The target is a UPF0102 family protein from Clostridiaceae, SAMN02745912_01766. The site lies where its N-terminal helix meets neighbouring strands and loops, and the binder, a 69-residue miniprotein, faced it with its second and third helices. All structures and outcomes here were computed, and none was tested by experiment.

Target sequence: MSTKRVGDIGEELAVKFLEEKGYIILDRNYRSRFGEIDIIAKYKDYYIFIEVKTRRFISYGRPAEAINSVKINRIMKTVNFYLSHKKIHDCNMRIDAIEIFIKNSKDIQINHIENIVYF

Starting binder: PPETPEERRRHLEAALRAVEGMSDDDAFAYLLLLARKGIAAEAADEVFNYYSDNPHLTIDESIERLLAQ

Folding the sequences together gives this model.
């Protein structure tokens, strides 16, 4: 039996949440030699690059506040690689975080934090 | 549908055996996936609630404590 991580469940929840908000999911778990992006989506004329953070209980570190400059740099390099590879030259873009707190199967809290990096 | 006390005990015992040797992350994910499919959901959520209230315990320890009640 393959092992599923709580993070995989969280990513599935984040995708559903974004789709319900009208986002179109373009890619999931996009990887480059520079790093990875959990979710890439389109909303209106924006490309949205999303980091998902999933936790099992009340423990600490706020995912958006915990994203340090090294992680942000890797995200930015991967974003640039994605846009270049897809030949997307002029676009509005945003980098978001989604925090997911799972207490039990019926108690799941999702916090969508828009625009965690200014351009 | 509501589980009986006998079903609850059986579900908790089965959960304990199933998560033997798993990390807490793997155990949590396994039980959560089953619960979201409606499989032993009441027992699993009881474990998760207990685990959340007792963060120094592992998942398997939380199940053991519930079985001792």
């Amino acid at each position: 039996m393959s092992t599923k991580r709580v993070g995989d469940i969280g990513e599935e929840l984040a995708v559903k949440f974004l789709e319900e908000k009208g986002y179109i999911i373009l890619d999931r778990n996009y990887r480059s030699r520079f790093g990875e992006i959990d979710i890439i989506a389109k909303y209106k004329d924006y490309y949205i690059f999303i980091e998902v953070k999933t936790r099992r209980f009340i423990s600490y570190g706020r995912p958006a506040e915990a994203i340090n400059s090294v992680k942000i740099n890797r995200i930015m390099k991967t974003v640039n690689f994605y846009l270049s590879h897809k030949k997307i030259h002029d676009c509005n873009m945003r980098i978001d975080a989604i925090e997911i707190f799972i207490k039990n199967s019926k108690d799941i809290q999702i916090n969508h934090i828009e625009n965690i990096v200014y351009f | 549908p509501p589980e009986t006390p006998e079903e609850r005990r059986r579900h908790l015992e089965a959960a304990l055996r199933a998560v033997e040797g798993m990390s807490d992350d793997d155990a949590f994910a396994y039980l959560l996936l089953l619960a979201r499919k409606g499989i032993a959901a009441e027992a699993a959520d009881e474990v998760f609630n207990y685990y959340s209230d007792n963060p120094h315990l592992t998942i398997d320890e939380s199940i053991e404590r519930l079985l001792a009640q």

The target offered hydrophobic side chains at V6, I9 and I102, bordered by the basic K4, R5 and R56 and a polar stretch from K103 to K106. Each design was made from the best design so far and compared with it, beginning with the starting binder.

The first mutation was L32→S, in the binder's second helix, where the leucine lay against the target's I9, I102 and S105. Upon this change, the complex was predicted to form far less readily. No reliable binding position emerged. A small, polar serine probably left the two isoleucines without a hydrophobic partner.

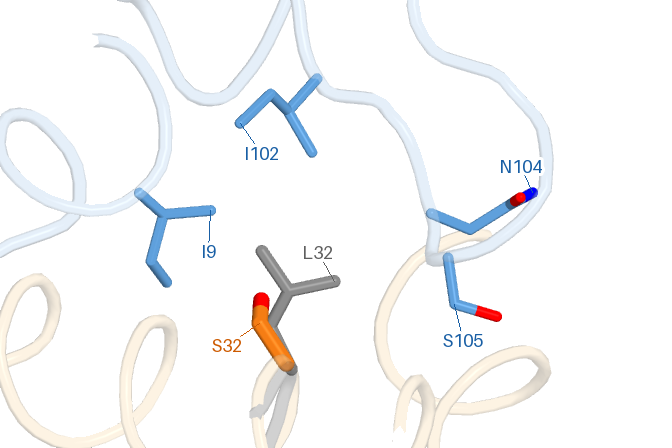
L32→S laid onto the earlier design's pose, with the old side chain in gray, the new one in orange and the target's I9, I102, N104 and S105 in blue. In every panel, a dashed line is a polar contact in that particular model; only those that persist from model to model count as bonds in the text.

L32→V replaced the same leucine with a shorter hydrophobic residue. Here predicted binding suffered badly, and the binder could not be placed with confidence. Hydrophobicity alone was evidently insufficient: valine may not reach both I9 and I102 of the target, and its β-branch suits a helix less well.

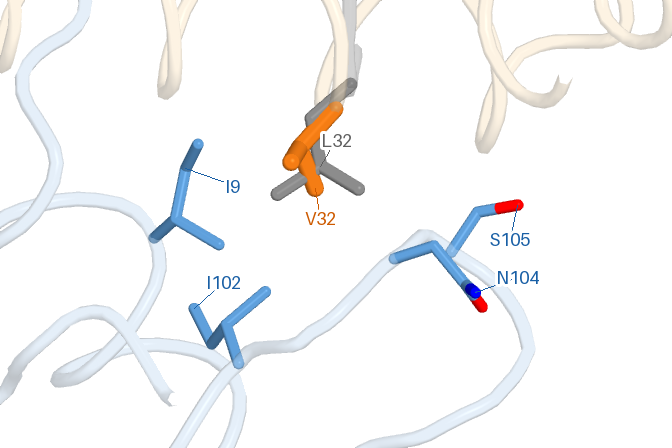
L32→V beside the target's I9, I102, N104 and S105.

One turn along the helix came R36→M, where the arginine only grazed the target's L13, S105 and I108. This mutation yielded a tighter predicted binder and was carried forward. The methionine lightly brushed I9, L13 and S105, and the binder's D24 gained a salt bridge to the target's R56. A flexible, nonpolar chain plausibly suited this hydrophobic edge better than a charge did, though such faint contacts made the cause uncertain.

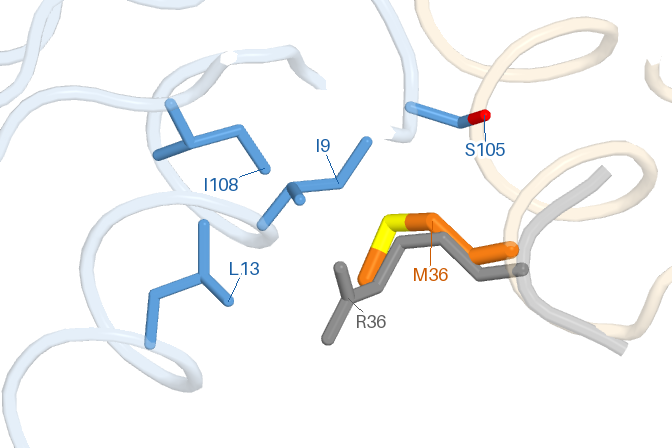
R36→M near the target's I9, L13, S105 and I108.

M36→H exchanged that methionine, with its light touch on the target's I9, L13 and S105, for a polar ring. Introducing it lowered predicted binding sharply and left no dependable model of the complex. Like arginine, histidine may have been too polar for this edge, and it lacked the flexibility to adapt.

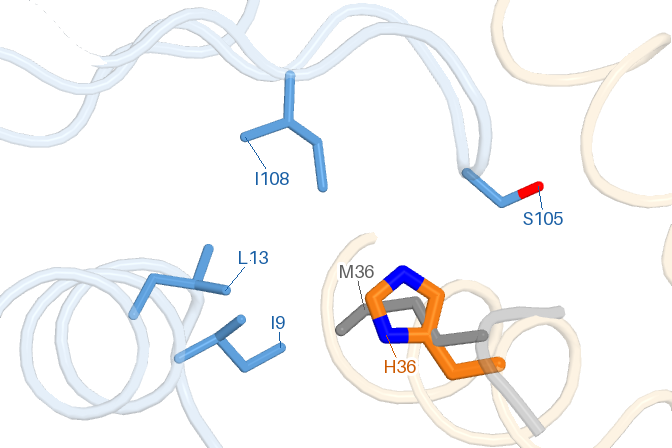
M36→H with the target's I9, L13, S105 and I108.

In the third helix, S52→I altered a serine that rested against the target's F57 and shared a backbone hydrogen bond with its S59. I read the prediction as a loss for binding. Isoleucine contacted F57 and K103, but the hydrogen bond disappeared, as did the binder's D24 salt bridge and its P55 contact with the target's I58. The extra bulk probably held the chains apart here.

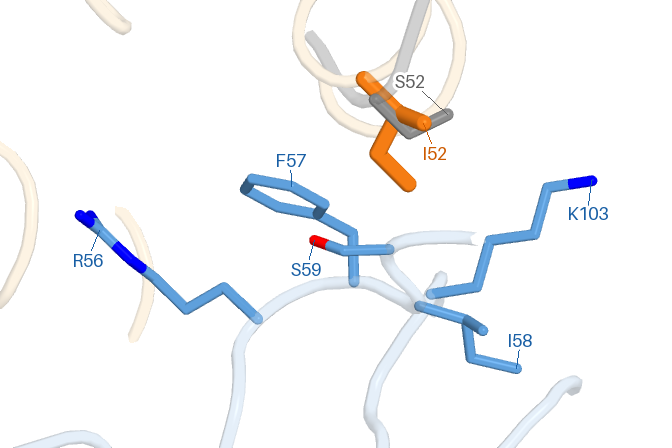
S52→I alongside the target's R56, F57, I58, S59 and K103.

F28→P removed a second-helix ring that nestled among the target's V6, R56 and I102. The computed verdict was a severe impairment, with no trustworthy placement of the binder. Proline both discarded the aromatic surface and was likely to distort the helix, so either could have been responsible.

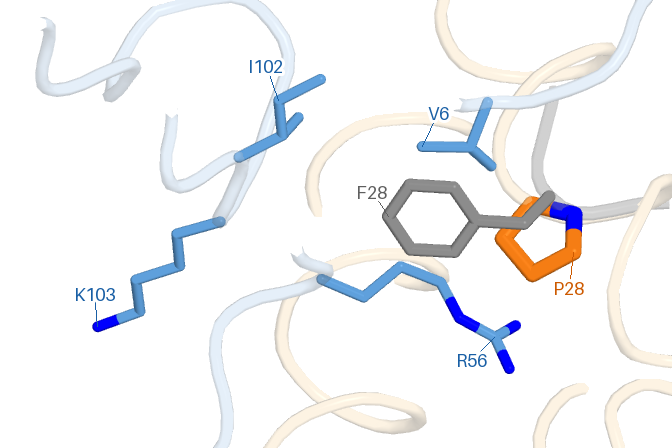
F28→P laid onto the earlier design's pose, with the target's V6, R56, I102 and K103.

F48→Y added a hydroxyl to the third-helix phenylalanine that leaned on the target's N104. With it, the complex formed much less readily in the prediction, and its geometry was left uncertain. I suspect there was no room beyond the ring, either at the interface or within the binder's own fold.

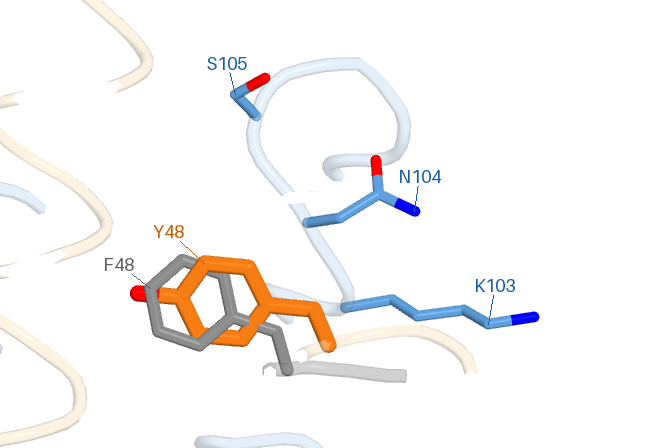
F48→Y next to the target's K103, N104 and S105.

L32→I swapped the leucine touching the target's I9, I102 and S105 for its isomer. Modelled binding suffered, though less than with serine or valine. Isoleucine met I102, N104 and S105 but no longer I9. Elsewhere, the binder's D24 gained a hydrogen bond involving backbone with the target's R56, while its P55 left the target's I58. Leucine's shape, as well as its size, seemed necessary to span both target isoleucines.

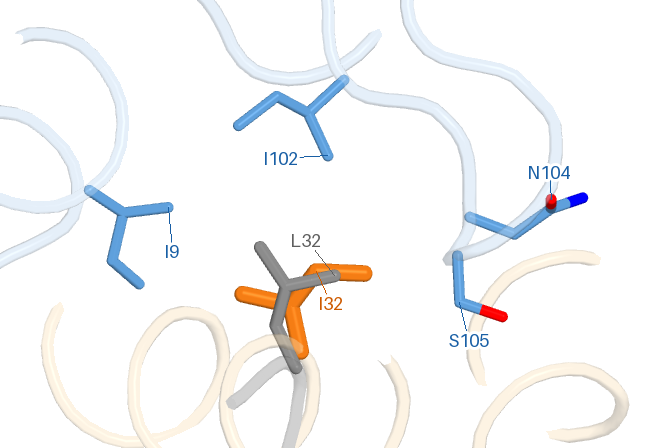
L32→I among the target's I9, I102, N104 and S105.

D25→S changed a second-helix aspartate that, in the best design so far, only skimmed the target's V6 and R56. The resulting binder was predicted to be about equivalent, and the mutation was not kept. Serine made the same faint contacts, while the binder's F28 slipped off V6. The charge apparently contributed little in this arrangement.

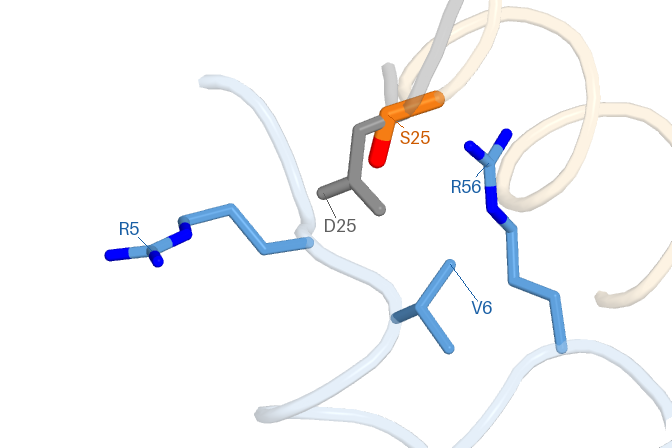
D25→S near the target's R5, V6 and R56.

F28→Y put a hydroxyl on the ring lying against the target's V6, R56 and I102. Introducing it greatly lowered the expected binding, and no convincing complex emerged. A polar tip was probably hard to accommodate in this largely hydrophobic spot.

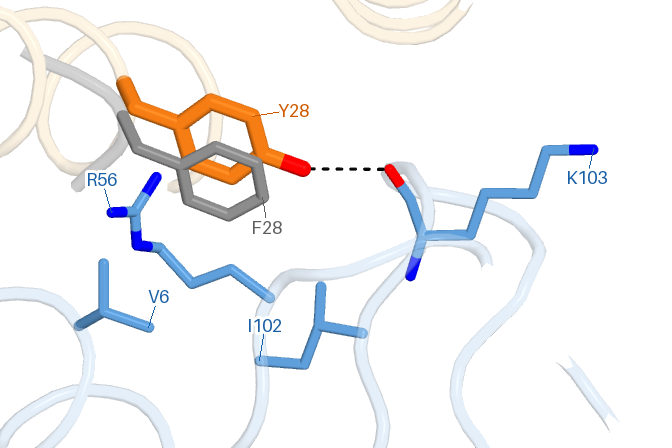
F28→Y with the target's V6, R56, I102 and K103.

N49→W replaced a third-helix asparagine that was hydrogen-bonded to the target's N104. As I see it, this was a heavy predicted loss, since even the binder's position became unreliable. The large indole presumably could neither reproduce the amide's bond nor fit in its place.

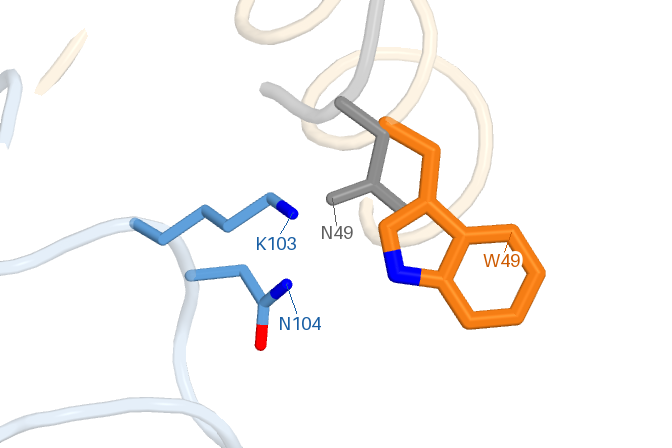
N49→W beside the target's K103 and N104.

D26→S changed a second-helix aspartate that sat against the target's T3. The calculation pointed to an improvement in binding, and the serine joined M36 in the best design so far. It only brushed T3, K4 and R5, but the binder's neighbouring D25 now lay against R5 and hydrogen-bonded to the backbone of V6, although its P55 lost the target's I58. A smaller residue may have let D25 settle onto the start of the target's helix, where backbone amides welcome a carboxylate.

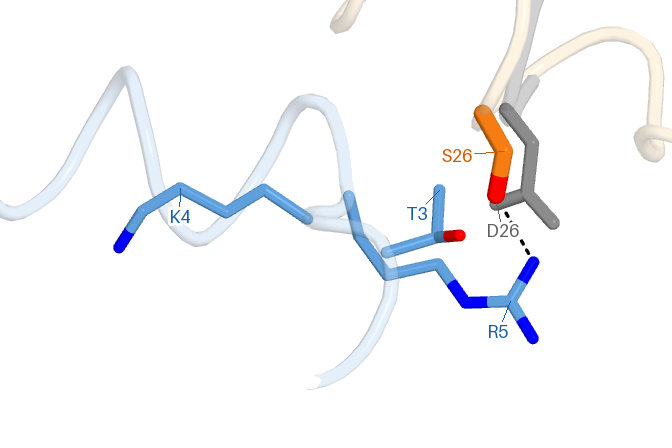
D26→S by the target's T3, K4 and R5.

F28→Y was then tried with S26 present, the phenylalanine still contacting the target's V6, R56 and I102. Upon the change, the complex was again predicted to form far less readily. Tyrosine kept V6 and R56 and hydrogen-bonded to the backbone of K103, but lost I102. The binder's M36 settled against the target's S105, while its D24 salt bridge broke. The new hydrogen bond apparently could not repay the lost hydrophobic contact and ion pair.

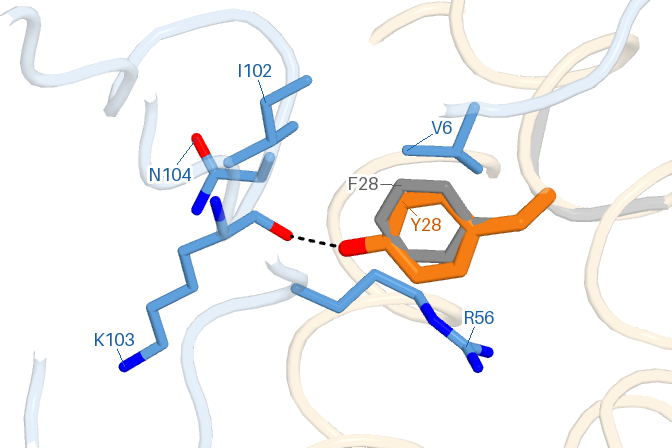
F28→Y amid the target's V6, R56, I102, K103 and N104.

S52→K lengthened the third-helix serine, which at this stage touched the target's K103. Predicted binding suffered greatly. Lysine found no lasting partner, and the binder's D45 no longer nestled against the target's S105. Repulsion from K103 may have added to the problem of size suggested by isoleucine.

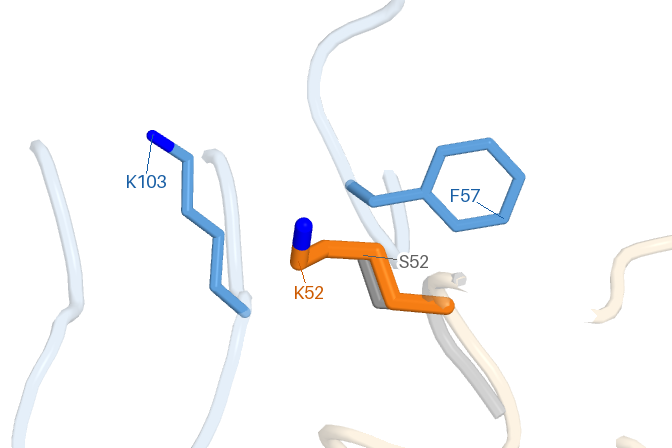
S52→K near the target's F57 and K103.

F48→W enlarged the ring resting on the target's N104. This gave a much looser binder in the prediction, with no credible docked arrangement. Together with the tyrosine result, it suggested a space that accepted phenylalanine and nothing larger.

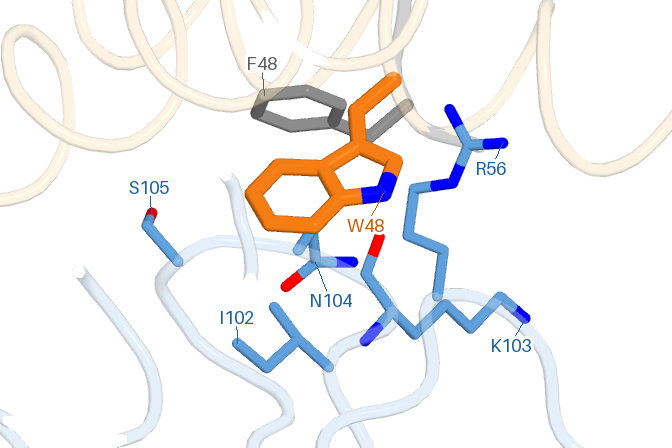
F48→W with the target's R56, I102, K103, N104 and S105.

Y51→Q replaced a third-helix tyrosine that hydrogen-bonded to the target's R56 and lay against its F57. Introducing glutamine raised predicted binding, and it was kept alongside M36 and S26. The bond to R56 persisted, while this residue's contact with F57 went. A flexible amide may have met the arginine more comfortably, but the contacts alone did not explain the gain.

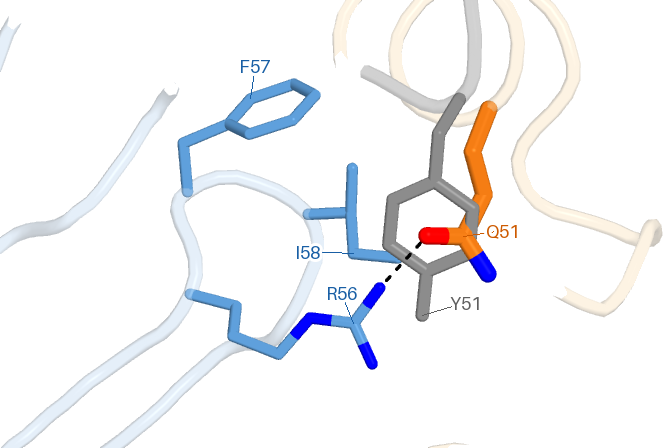
Y51→Q beside the target's R56, F57 and I58.

D25→Y altered the aspartate that now contacted the target's R5 and V6 and hydrogen-bonded to the V6 backbone. To my eye, the computed result was a large loss for binding. Tyrosine retained those interactions, but the binder's A29 lost contact with V6. Since serine had been tolerated earlier, bulk seemed a likelier culprit than the missing charge, although that test preceded the closer fit of D25.

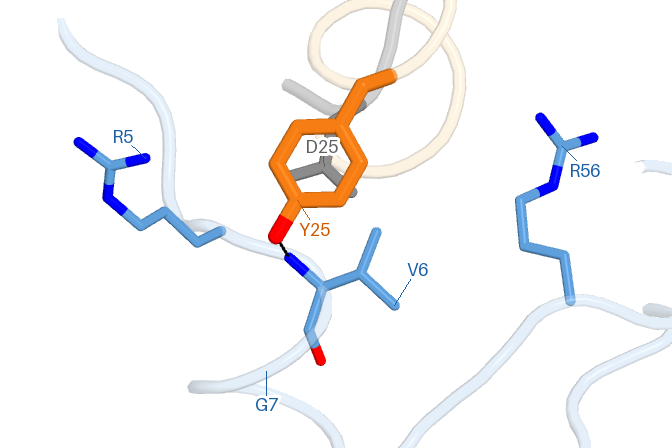
D25→Y against the target's R5, V6, G7 and R56.

D45→S shortened a well-connected third-helix aspartate. It contacted the target's N104 and S105, hydrogen-bonded to both the backbone and side chain of S105, and formed a salt bridge with K106. The prediction was a major impairment of binding. Serine held no persistent contact, and the binder's N49 lost its bond to N104. New contacts from the binder's L32 to N104 and P55 to I58 did not compensate. The carboxylate had probably anchored this whole target loop.

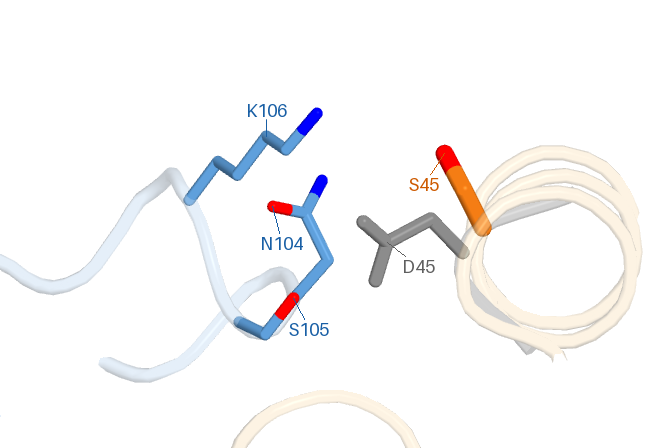
D45→S facing the target's N104, S105 and K106.

D25→E added a methylene to the aspartate lying against the target's R5 and V6. Upon this mutation, the modelled complex formed less readily. Glutamate kept both contacts and the V6 backbone hydrogen bond. The binder's A29 gained the target's K4, while its S52 lost the target's F57. With the charge preserved, the extra length had probably nudged the binder out of position, in keeping with the larger penalty for tyrosine.

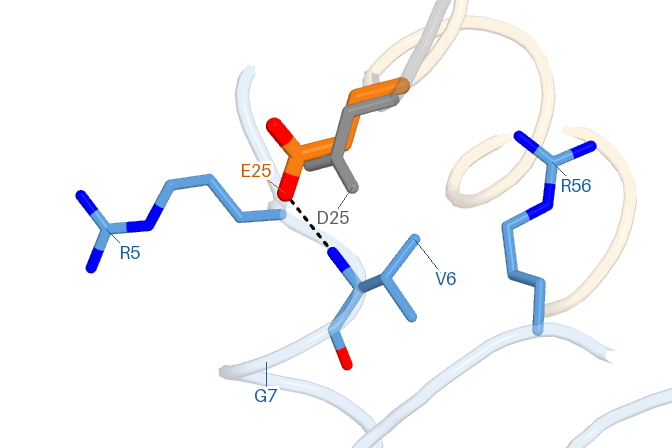
D25→E with the target's R5, V6, G7 and R56.

The best design overall carried D26→S/R36→M/Y51→Q. Its predicted binding was far better than that of the starting binder, and its interface was modelled with confidence.

Final binder: PPETPEERRRHLEAALRAVEGMSDDSAFAYLLLLAMKGIAAEAADEVFNYQSDNPHLTIDESIERLLAQ

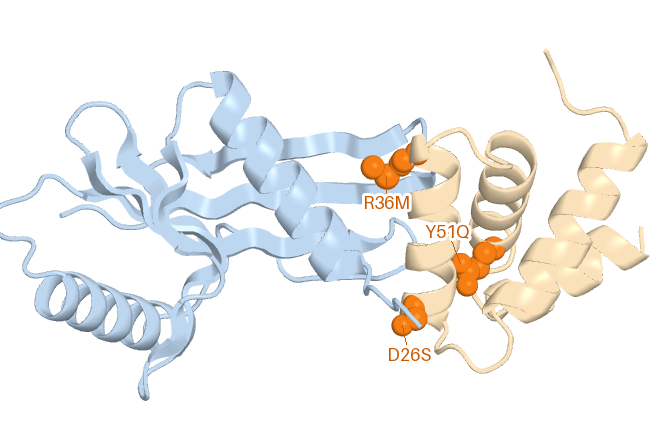
The whole final complex, with the target in pale blue, the binder in pale orange and the side chains that differ from the start as orange spheres.

For this target, the predictions favored a closely fitted hydrophobic centre on the binder's second helix: phenylalanine at 28 against the target's V6, R56 and I102, and leucine at 32 spanning its I9 and I102. The binder's A29 and L33 flanked these, though neither was varied, and flexible, nonpolar methionine did best at 36. On the third helix, the favored residues were aspartate at 45 for the target's S105 and K106, with phenylalanine at 48 and asparagine at 49 against its N104.

Around that centre, the models preferred modest polar side chains on the binder: D24 and Q51 to engage the target's R56, a short aspartate at 25 by the V6 backbone, and serine at 26 and 52. They disfavored larger residues at 25, 48, 49 and 52, tyrosine or proline at 28, shorter or β-branched residues at 32, histidine or arginine at 36, and loss of the carboxylate at 45.